The antibody Fv in this study covered a patch of strands and loops on a DUF2147 domain-containing protein from Alphaproteobacteria. That surface mixed aromatic and other nonpolar side chains with polar and charged ones. All structures and binding effects were predicted in silico, not measured.

Target sequence: MTVRGFGAALLLAGACTFSAVQPAAADTSSPGGKWRIYHPQSGQPHMIIEIEEKGGALEGHIVELADGPKDAVCWSCSGENHNKPLAGMKIIWDARQDGQGWSGALLRPATGMVSPAYFELVPGGAALQMTTGRGPLRVTQKWERIE

Starting antibody: VH: EVQLQQSGPELVQPGASVKISCKTSGYTLTDQWIHWVKQSHGKSLEWIGGINTDDGITSYKQSFKDKATLTVDKSSSTAYMELNSLTSEDSAVYYCATQGFGYWGQGTLVTVSA VL: DILLTQSPAILSVSPGERVSFSCRASQSVLGDIHWFQQRINGSPRLLIEYEYQLASGIPSRFSGSGSGTDFTLTINSVESEDIADYYCQQLLFKPPTFGSGTKLEIK

Folding the sequences together gives this model.
Amino acid sequence: MTVRGFGAALLLAGACTFSAVQPAAADTSSPGGKWRIYHPQSGQPHMIIEIEEKGGALEGHIVELADGPKDAVCWSCSGENHNKPLAGMKIIWDARQDGQGWSGALLRPATGMVSPAYFELVPGGAALQMTTGRGPLRVTQKWERIE
Amino acid sequence: EVQLQQSGPELVQPGASVKISCKTSGYTLTDQWIHWVKQSHGKSLEWIGGINTDDGITSYKQSFKDKATLTVDKSSSTAYMELNSLTSEDSAVYYCATQGFGYWGQGTLVTVSA
Amino acid sequence: DILLTQSPAILSVSPGERVSFSCRASQSVLGDIHWFQQRINGSPRLLIEYEYQLASGIPSRFSGSGSGTDFTLTINSVESEDIADYYCQQLLFKPPTFGSGTKLEIK
Repeated sequence: MTVRGFGAALLLAGACTFSAVQPAAADTSSPGGKWRIYHPQSGQPHMIIEIEEKGGALEGHIVELADGPKDAVCWSCSGENHNKPLAGMKIIWDARQDGQGWSGALLRPATGMVSPAYFELVPGGAALQMTTGRGPLRVTQKWERIE
Repeated sequence: EVQLQQSGPELVQPGASVKISCKTSGYTLTDQWIHWVKQSHGKSLEWIGGINTDDGITSYKQSFKDKATLTVDKSSSTAYMELNSLTSEDSAVYYCATQGFGYWGQGTLVTVSA
Repeated sequence: DILLTQSPAILSVSPGERVSFSCRASQSVLGDIHWFQQRINGSPRLLIEYEYQLASGIPSRFSGSGSGTDFTLTINSVESEDIADYYCQQLLFKPPTFGSGTKLEIK
């Protein structure tokens, strides 16, 4: 899924082998791409995440932080992420299709905690809804596609 | 339910050491950090340090690096903080807390008498 | 170290009133502000994590908001059980730091 280079282009409905229905829509029907996260109440930019599909699963990493030090590290992370830069850090992994969305792991760098997360595209593919937490206390954010 | 049970209050003389325990239950040590916090009378909360319960890596606030020693015993699900060379400035309530600070111990009062 | 400045030091309100607690960070903490309640002789209790996310078991009368360096905890209708000290915390930068606290009193 590298449809950025397509442009948003191409639904090809030609000769009925159905290869022509290849998805500009299917590319926007995947969480792959770059997403902007906003602070929910102020609407100010927070960070940019890039999500990639690898081997049937999604992975995501921080591309840039919109505010704060560009060299921030995860001091409270475990293992190989301990004291590593947040920029470039993988924070989403093993996100596999689960119903209409994708279920995987999410790292929160401020606490170093890893939690289950669910990702679902808003119809049209311009937004990605991320839900984390358990049961009725789930927290949901919308991320805006920028690529 | 997660619970952190700390050892009881300590009354000690200047120059002594004290070792405070924090026994966890209902919390798997795969959440991986236990933090320690000092609260002096009439003052706010101050982070001392934390210990990763999986690999034993510690992280300290610089001002506590020579004051506090953090350890963990996985077999008993107990974290420890040892405070050395106590002075009256060390008189405080000391808390342990889980990673993310969602659960806290009941606190251990340390009083260093002159 | 990141300084968190809470104001005012004391809030005195009547039951049922809305009250807001202010926390200002000395630099951006990327929205990672957490709020705690501490009743007299009690341990801190997590109320709000990640700026606005209500912690488990916390009544919906509590809410958090803010952006950049300015953050607010709100109780929309104060109850007598809310008498406590309230602290904000940032965890993004080592060392994690707490604000100076705001004491809530009920008239």

Residues are numbered sequentially along each chain, not by an antibody numbering scheme. Each round began from the current lead, the best design up to that point.

## Round 1: light-chain Glu51

Light-chain p.Glu51Leu replaced a CDR-L2 residue that only grazed target His39. What it did, in the prediction, was reduce binding, and it was dropped. The leucine packed against His39, but the pose shifted, separating light-chain Tyr50 from target Arg108 and light-chain Asp32 from target Ala110. Those losses may have outweighed the new packing.

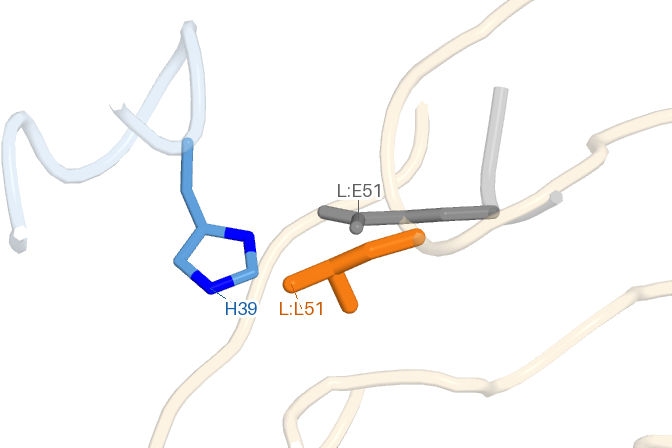
Light-chain p.Glu51Leu beside target His39, with the old side chain gray, the new one orange and the target blue. Only one of the repeated predictions is pictured each time, with dashes for its possible hydrogen bonds; the discussion ignores those that don't recur across predictions.

## Round 2: heavy-chain Asn52 and Gly102

Heavy-chain p.Asn52Leu and p.Gly102Asp came together. The CDR-H2 asparagine had hydrogen-bonded to target Ser78, while the CDR-H3 glycine had no steady contact. Under this variant, the predicted interaction was favoured, and it became the current lead.

Leu52 packed on Ser78, which gained a hydrogen bond from heavy-chain Asp31, and Asp102 formed a salt bridge with target Arg134. Pairing opposite charges plausibly helped, though neither replacement was tested alone.

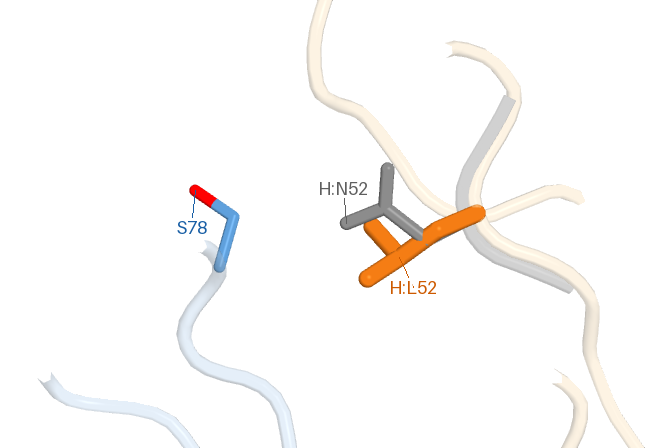
Heavy-chain p.Asn52Leu beside target Ser78.

## Round 3: light-chain Leu91

Light-chain p.Leu91Pro altered a CDR-L3 residue whose backbone hydrogen-bonded to target Trp75. The modeled complex suggested tighter binding than the current lead's, so the proline was kept.

It preserved that bond and added packing against target Ala110 and Thr111, while heavy-chain Trp33 and Ser59 settled against Trp75. Proline's compact ring probably suited these small target side chains and may have steadied the loop.

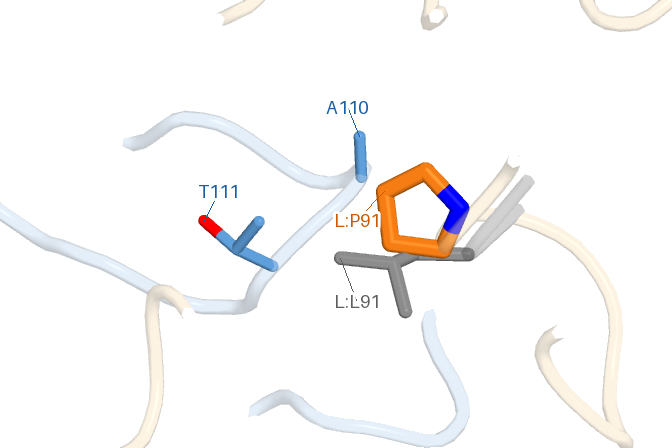
Light-chain p.Leu91Pro with target Ala110 and Thr111.

## Round 4: light-chain Lys94

Light-chain p.Lys94Pro replaced a CDR-L3 lysine lying against target Trp75. On computational evaluation, it neither helped nor hurt binding, and the lysine stayed. Proline also packed on Trp75, suggesting that this contact did not need a positive charge.

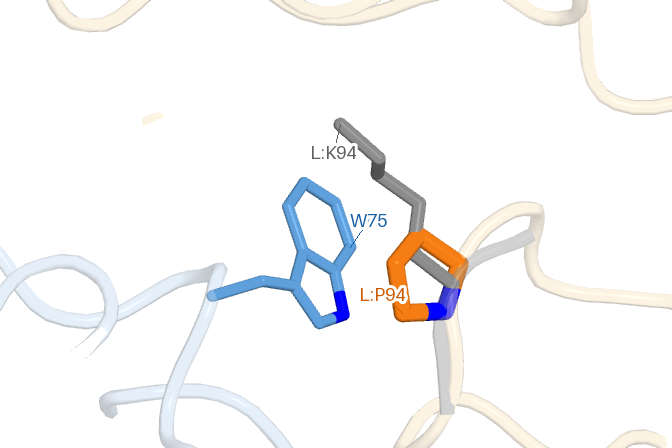
Light-chain p.Lys94Pro against target Trp75.

## Round 5: heavy-chain Asp31

Heavy-chain p.Asp31Lys reversed the charge of a CDR-H1 residue hydrogen-bonded to target Ser78. Following the replacement, the complex was predicted to be about equally stable, and the current lead stood. Lysine barely reached Ser78, so the hydrogen bond, perhaps readily exchanged for one with water, seemed to contribute little.

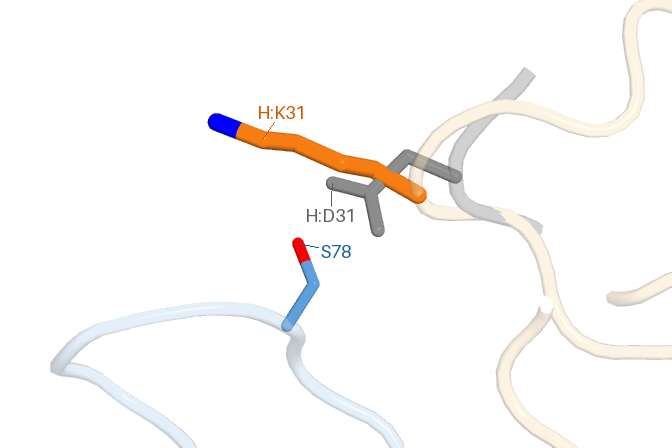
Heavy-chain p.Asp31Lys near target Ser78.

## Round 6: heavy-chain Leu52, light-chain Glu51 and Gln53

Heavy-chain p.Leu52Thr accompanied light-chain p.Glu51Phe and p.Gln53Val. Leu52 had packed on target Ser78, Glu51 by now hydrogen-bonded to target His39, and Gln53 bonded to target Arg108 while touching Val139. What the variant did to predicted binding was reduce it sharply, and it was discarded.

Thr52 and Val53 held no steady contact, and Phe51 merely brushed target Pro40. Nonpolar side chains could not supply the CDR-L2 hydrogen bonds, a likely cost, although no single replacement could be blamed.

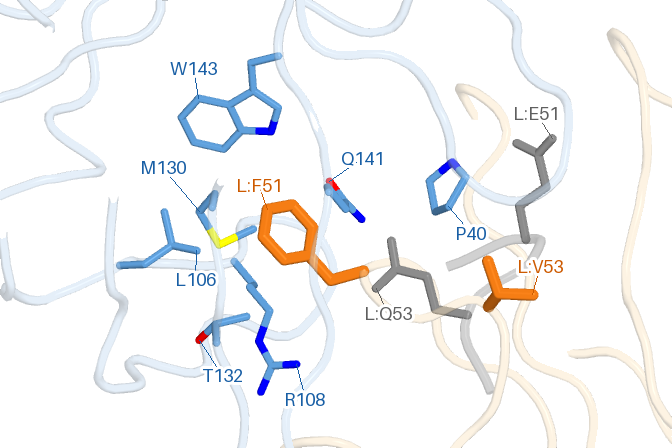
Light-chain p.Glu51Phe and p.Gln53Val, with the old binder laid onto the new pose, among target residues including Pro40, Arg108 and Gln141.

## Round 7: light-chain Lys94

Light-chain p.Lys94Thr revisited the lysine resting on target Trp75. In the model, it basically left binding as it was, and it was not adopted. Threonine maintained the packing, so a long side chain appeared unnecessary.

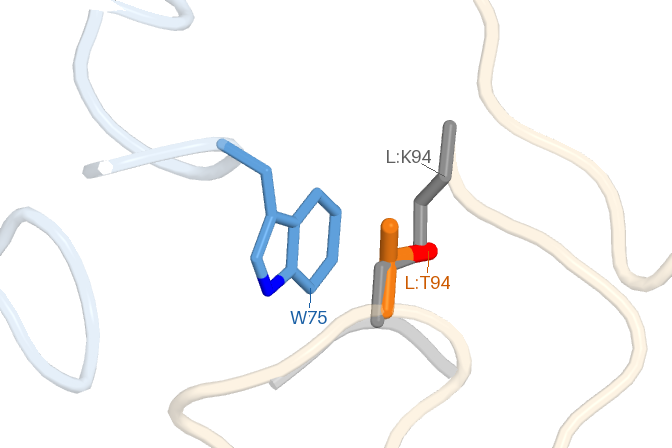
Light-chain p.Lys94Thr against target Trp75.

## Round 8: heavy-chain Gly56, light-chain Leu30 and Ser56

Heavy-chain p.Gly56Asp joined light-chain p.Leu30Gly and p.Ser56Gly. The heavy-chain glycine had no steady contact, Leu30 in CDR-L1 packed on target Asp67 and Gly68, and Ser56 skimmed target Arg134 and Pro136. With these replacements, the computed interaction was favoured, and all were carried forward.

None of the new residues made firm contact. However, light-chain Ser28 gained a hydrogen bond to the target Asp67 backbone, and light-chain Leu92 packed on target Pro69. Removing the leucine's bulk may have let the loops settle together, but its share of the gain was not isolated.

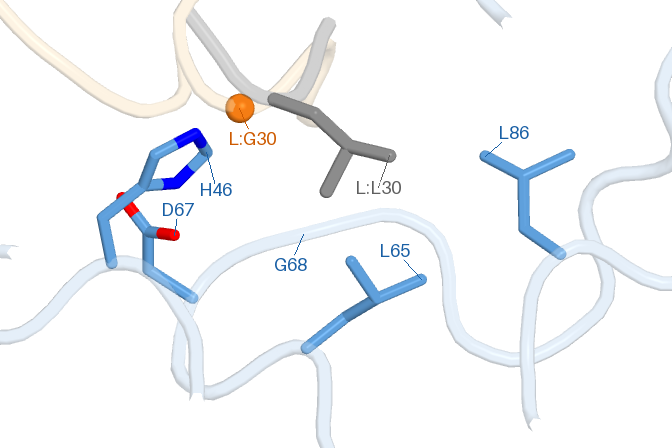
Light-chain p.Leu30Gly near target His46, Leu65, Asp67, Gly68 and Leu86.

## Round 9: light-chain Tyr50 and Gly56

Light-chain p.Tyr50Leu was paired with p.Gly56Asp on the same chain. Tyr50 had packed on target Arg108 and Thr111 and hydrogen-bonded to the latter, whereas Gly56 hardly touched target Leu137. The modeled complex pointed to much looser binding, so the current lead remained.

Leu50 had no steady contact, and Asp56 only skirted target Pro136 and Leu137. Losing the tyrosine's broad ring and hydroxyl was the likelier cause.

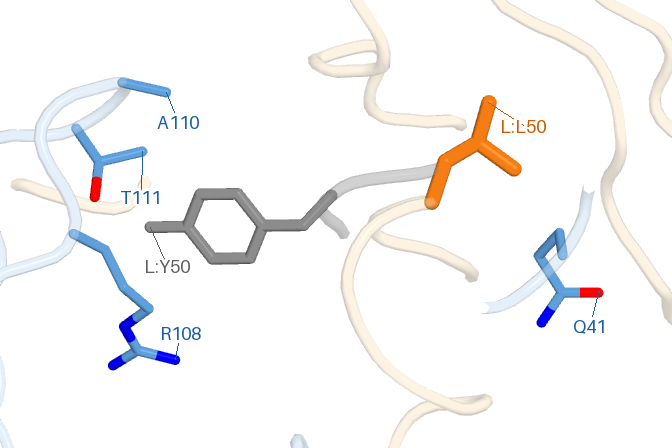
Light-chain p.Tyr50Leu with target Gln41, Arg108, Ala110 and Thr111.

## Round 10: light-chain Lys94

Light-chain p.Lys94Ser shortened the side chain packed on target Trp75. When evaluated in silico, it made no clear difference to binding and was set aside. Even serine reached Trp75, which fitted a position tolerant of varied size and chemistry.

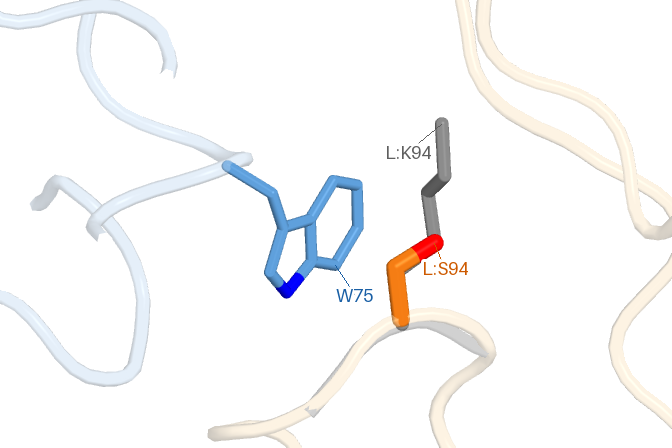
Light-chain p.Lys94Ser against target Trp75.

## Round 11: light-chain Ser28 and Phe93

Light-chain p.Ser28Asn and p.Phe93Leu replaced a serine bonded to the target Asp67 backbone and a phenylalanine packed on target Pro69 and Ala72. Afterwards, the modeled complex was about as stable as before, and neither was retained.

Asn28 bonded to the backbone of target Gly68 instead, and Leu93 still covered Pro69. Similar contacts apparently stood in for the old ones.

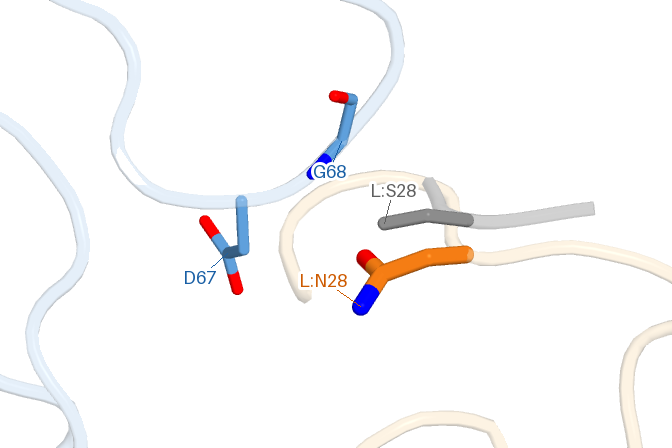
Light-chain p.Ser28Asn beside target Asp67 and Gly68.

## Round 12: light-chain Gly31

Light-chain p.Gly31Asp added a carboxylate where CDR-L1 had lightly touched target His39 and His46. What it did to predicted binding was essentially nothing, so the glycine stayed.

Asp31 hydrogen-bonded to His46, and both it and light-chain Asp32 formed salt bridges with target Arg108. Light-chain Gln53, however, lost its bond to that arginine. This exchange, with the cost of stripping water from charges, may have cancelled any gain.

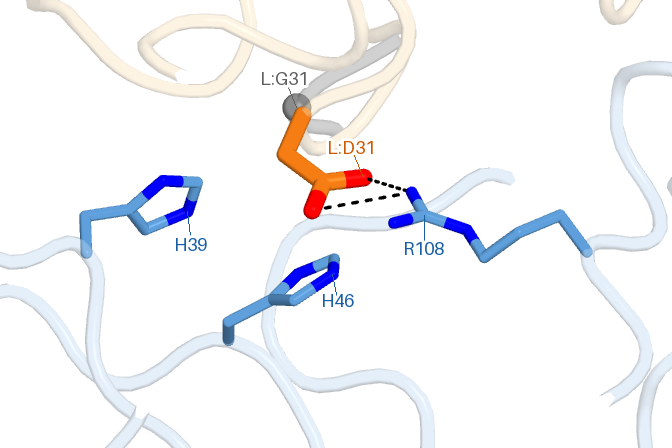
Light-chain p.Gly31Asp with target His39, His46 and Arg108.

## Round 13: light-chain Tyr50 and Tyr52

Light-chain p.Tyr50Gln and p.Tyr52Gln replaced both CDR-L2 tyrosines. The first had engaged target Arg108 and Thr111, and the second had packed on target Pro40 and bonded to Gln141. What the pair did was greatly reduce predicted binding, and it was rejected.

Gln50 kept the tyrosine's partners, including the Thr111 hydrogen bond, while Gln52 moved to target His39, Gln41 and Ser42. Contacts with target Trp75, Asp67 and Arg134 were lost elsewhere. Flexible amides probably could not substitute for rigid aromatic surfaces.

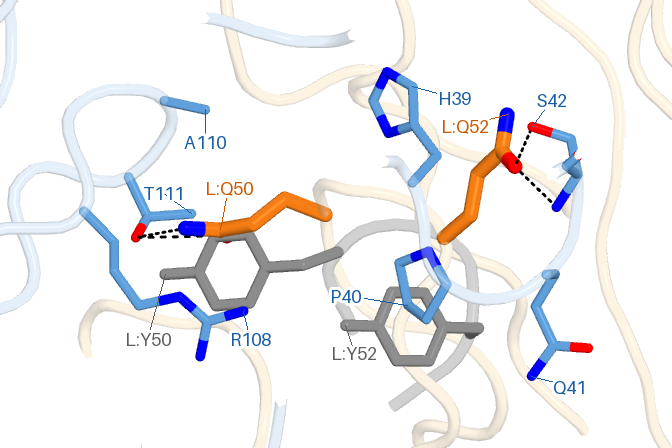
Light-chain p.Tyr50Gln and p.Tyr52Gln amid target residues including Pro40, Ser42, Arg108 and Thr111.

## Round 14: light-chain Gly56

Light-chain p.Gly56Leu enlarged a residue in faint contact with target Leu137. Under this variant, the predicted interaction was largely unaffected, and the current lead was kept. Leucine packed on target Pro136, a nonpolar match that was perhaps too peripheral to matter.

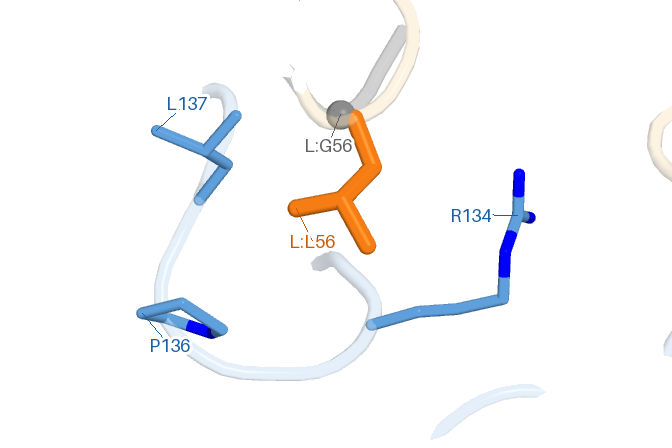
Light-chain p.Gly56Leu near target Arg134, Pro136 and Leu137.

## Round 15: heavy-chain Asp31, light-chain Gly56 and Lys94

Heavy-chain p.Asp31Tyr was combined with light-chain p.Gly56Tyr and p.Lys94Gly. The old residues had, respectively, bonded to target Ser78, grazed Leu137 and packed on Trp75. Modeling suggested far looser binding, and the variant was abandoned.

No reliable arrangement of the complex emerged, so contacts could not explain the result. Each position had tolerated other replacements, but not necessarily these.

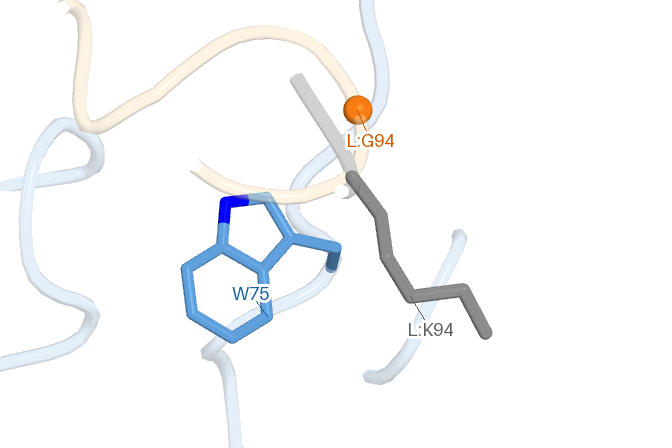
Light-chain p.Lys94Gly with target Trp75.

## Round 16: light-chain Gly30 and Tyr50

Light-chain p.Gly30Arg and p.Tyr50Ser replaced a glycine that skimmed the target around Asp67 and the tyrosine lying on target Arg108 and Thr111. Computed binding was badly hurt, and neither went forward.

The pose shifted. Arg30 bonded to target His39 and the Asp67 backbone, but Ser50 barely met the target, and light-chain Glu49 lost its salt bridge to target Arg134. Added bulk at position 30, the missing ring at 50, or both could have displaced the antibody.

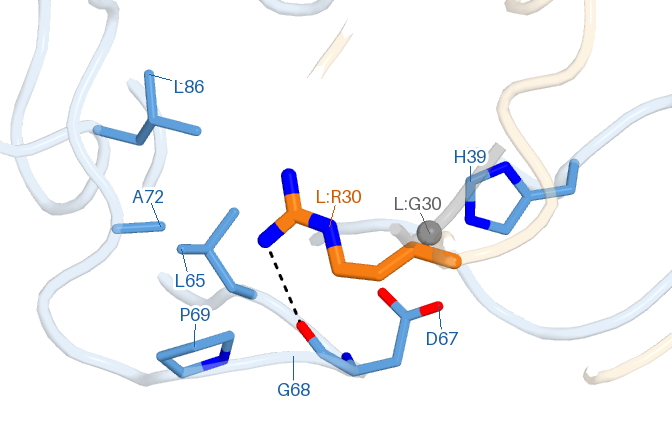
Light-chain p.Gly30Arg among target residues including His39, Asp67, Gly68 and Pro69.

## Round 17: heavy-chain Gly100, light-chain Ser28

Heavy-chain p.Gly100Ala came with light-chain p.Ser28Lys. The CDR-H3 glycine had grazed target Met113, and the serine had bonded to the target Asp67 backbone. Following these replacements, predicted stability was about equal, leaving the current lead in place.

Ala100 packed on Met113 and Lys28 on Asp67, while light-chain Leu92 left target Pro69. Small gains and losses seemingly balanced.

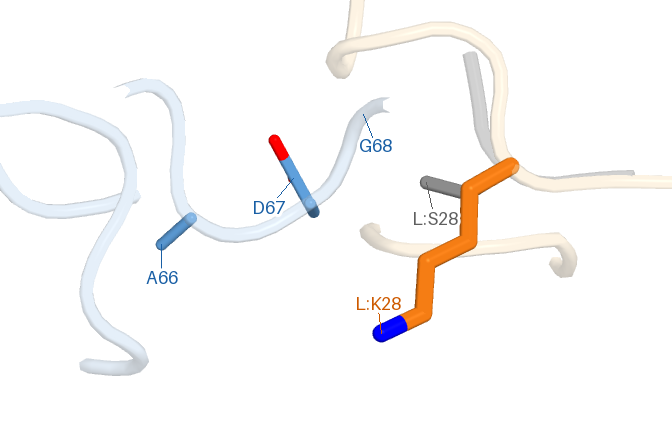
Light-chain p.Ser28Lys beside target Ala66, Asp67 and Gly68.

## The resulting design

The best design came from round 8. It carried heavy-chain p.Asn52Leu, p.Gly56Asp and p.Gly102Asp with light-chain p.Leu30Gly, p.Ser56Gly and p.Leu91Pro. It was predicted to bind far better than the starting antibody, with a confidently modeled interface.

Final antibody: VH: EVQLQQSGPELVQPGASVKISCKTSGYTLTDQWIHWVKQSHGKSLEWIGGILTDDDITSYKQSFKDKATLTVDKSSSTAYMELNSLTSEDSAVYYCATQGFDYWGQGTLVTVSA VL: DILLTQSPAILSVSPGERVSFSCRASQSVGGDIHWFQQRINGSPRLLIEYEYQLAGGIPSRFSGSGSGTDFTLTINSVESEDIADYYCQQPLFKPPTFGSGTKLEIK

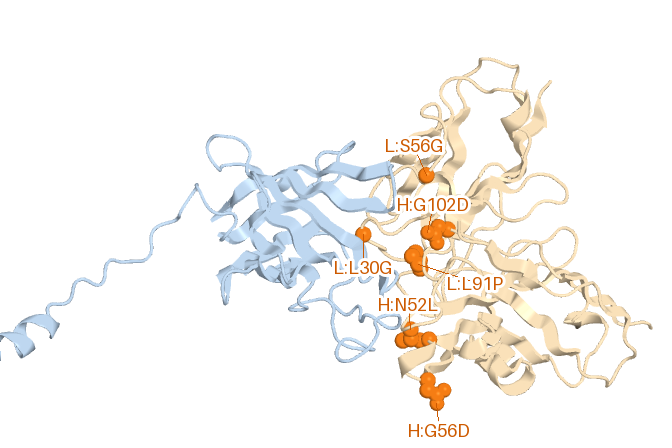
The whole final complex, with the target pale blue, the binder pale orange and side chains that differ from the start as orange spheres.

## What this target wanted

The predictions favoured enclosing target Trp75 with heavy-chain Trp33 and Trp47 and the CDR-L3 loop. There, light-chain Pro91, the only improvement isolated alone, also covered target Ala110 and Thr111. They favoured aromatic light-chain residues at 50 and 52, facing target Arg108, Thr111 and Pro40, with polar Glu51 and Gln53 alongside for His39 and Arg108. An acid at heavy-chain 102 opposite target Arg134, leucine at heavy-chain 52 and glycine at light-chain 30 each belonged to an improved combination.

The predictions argued against nonpolar residues at light-chain 51 and against losing light-chain Tyr50, although that tyrosine was never replaced alone. Light-chain 94 accepted proline, threonine or serine without benefit. Extra contacts from light-chain 31 or 56 brought no predicted gain, and new contacts did not compensate when the pose shifted.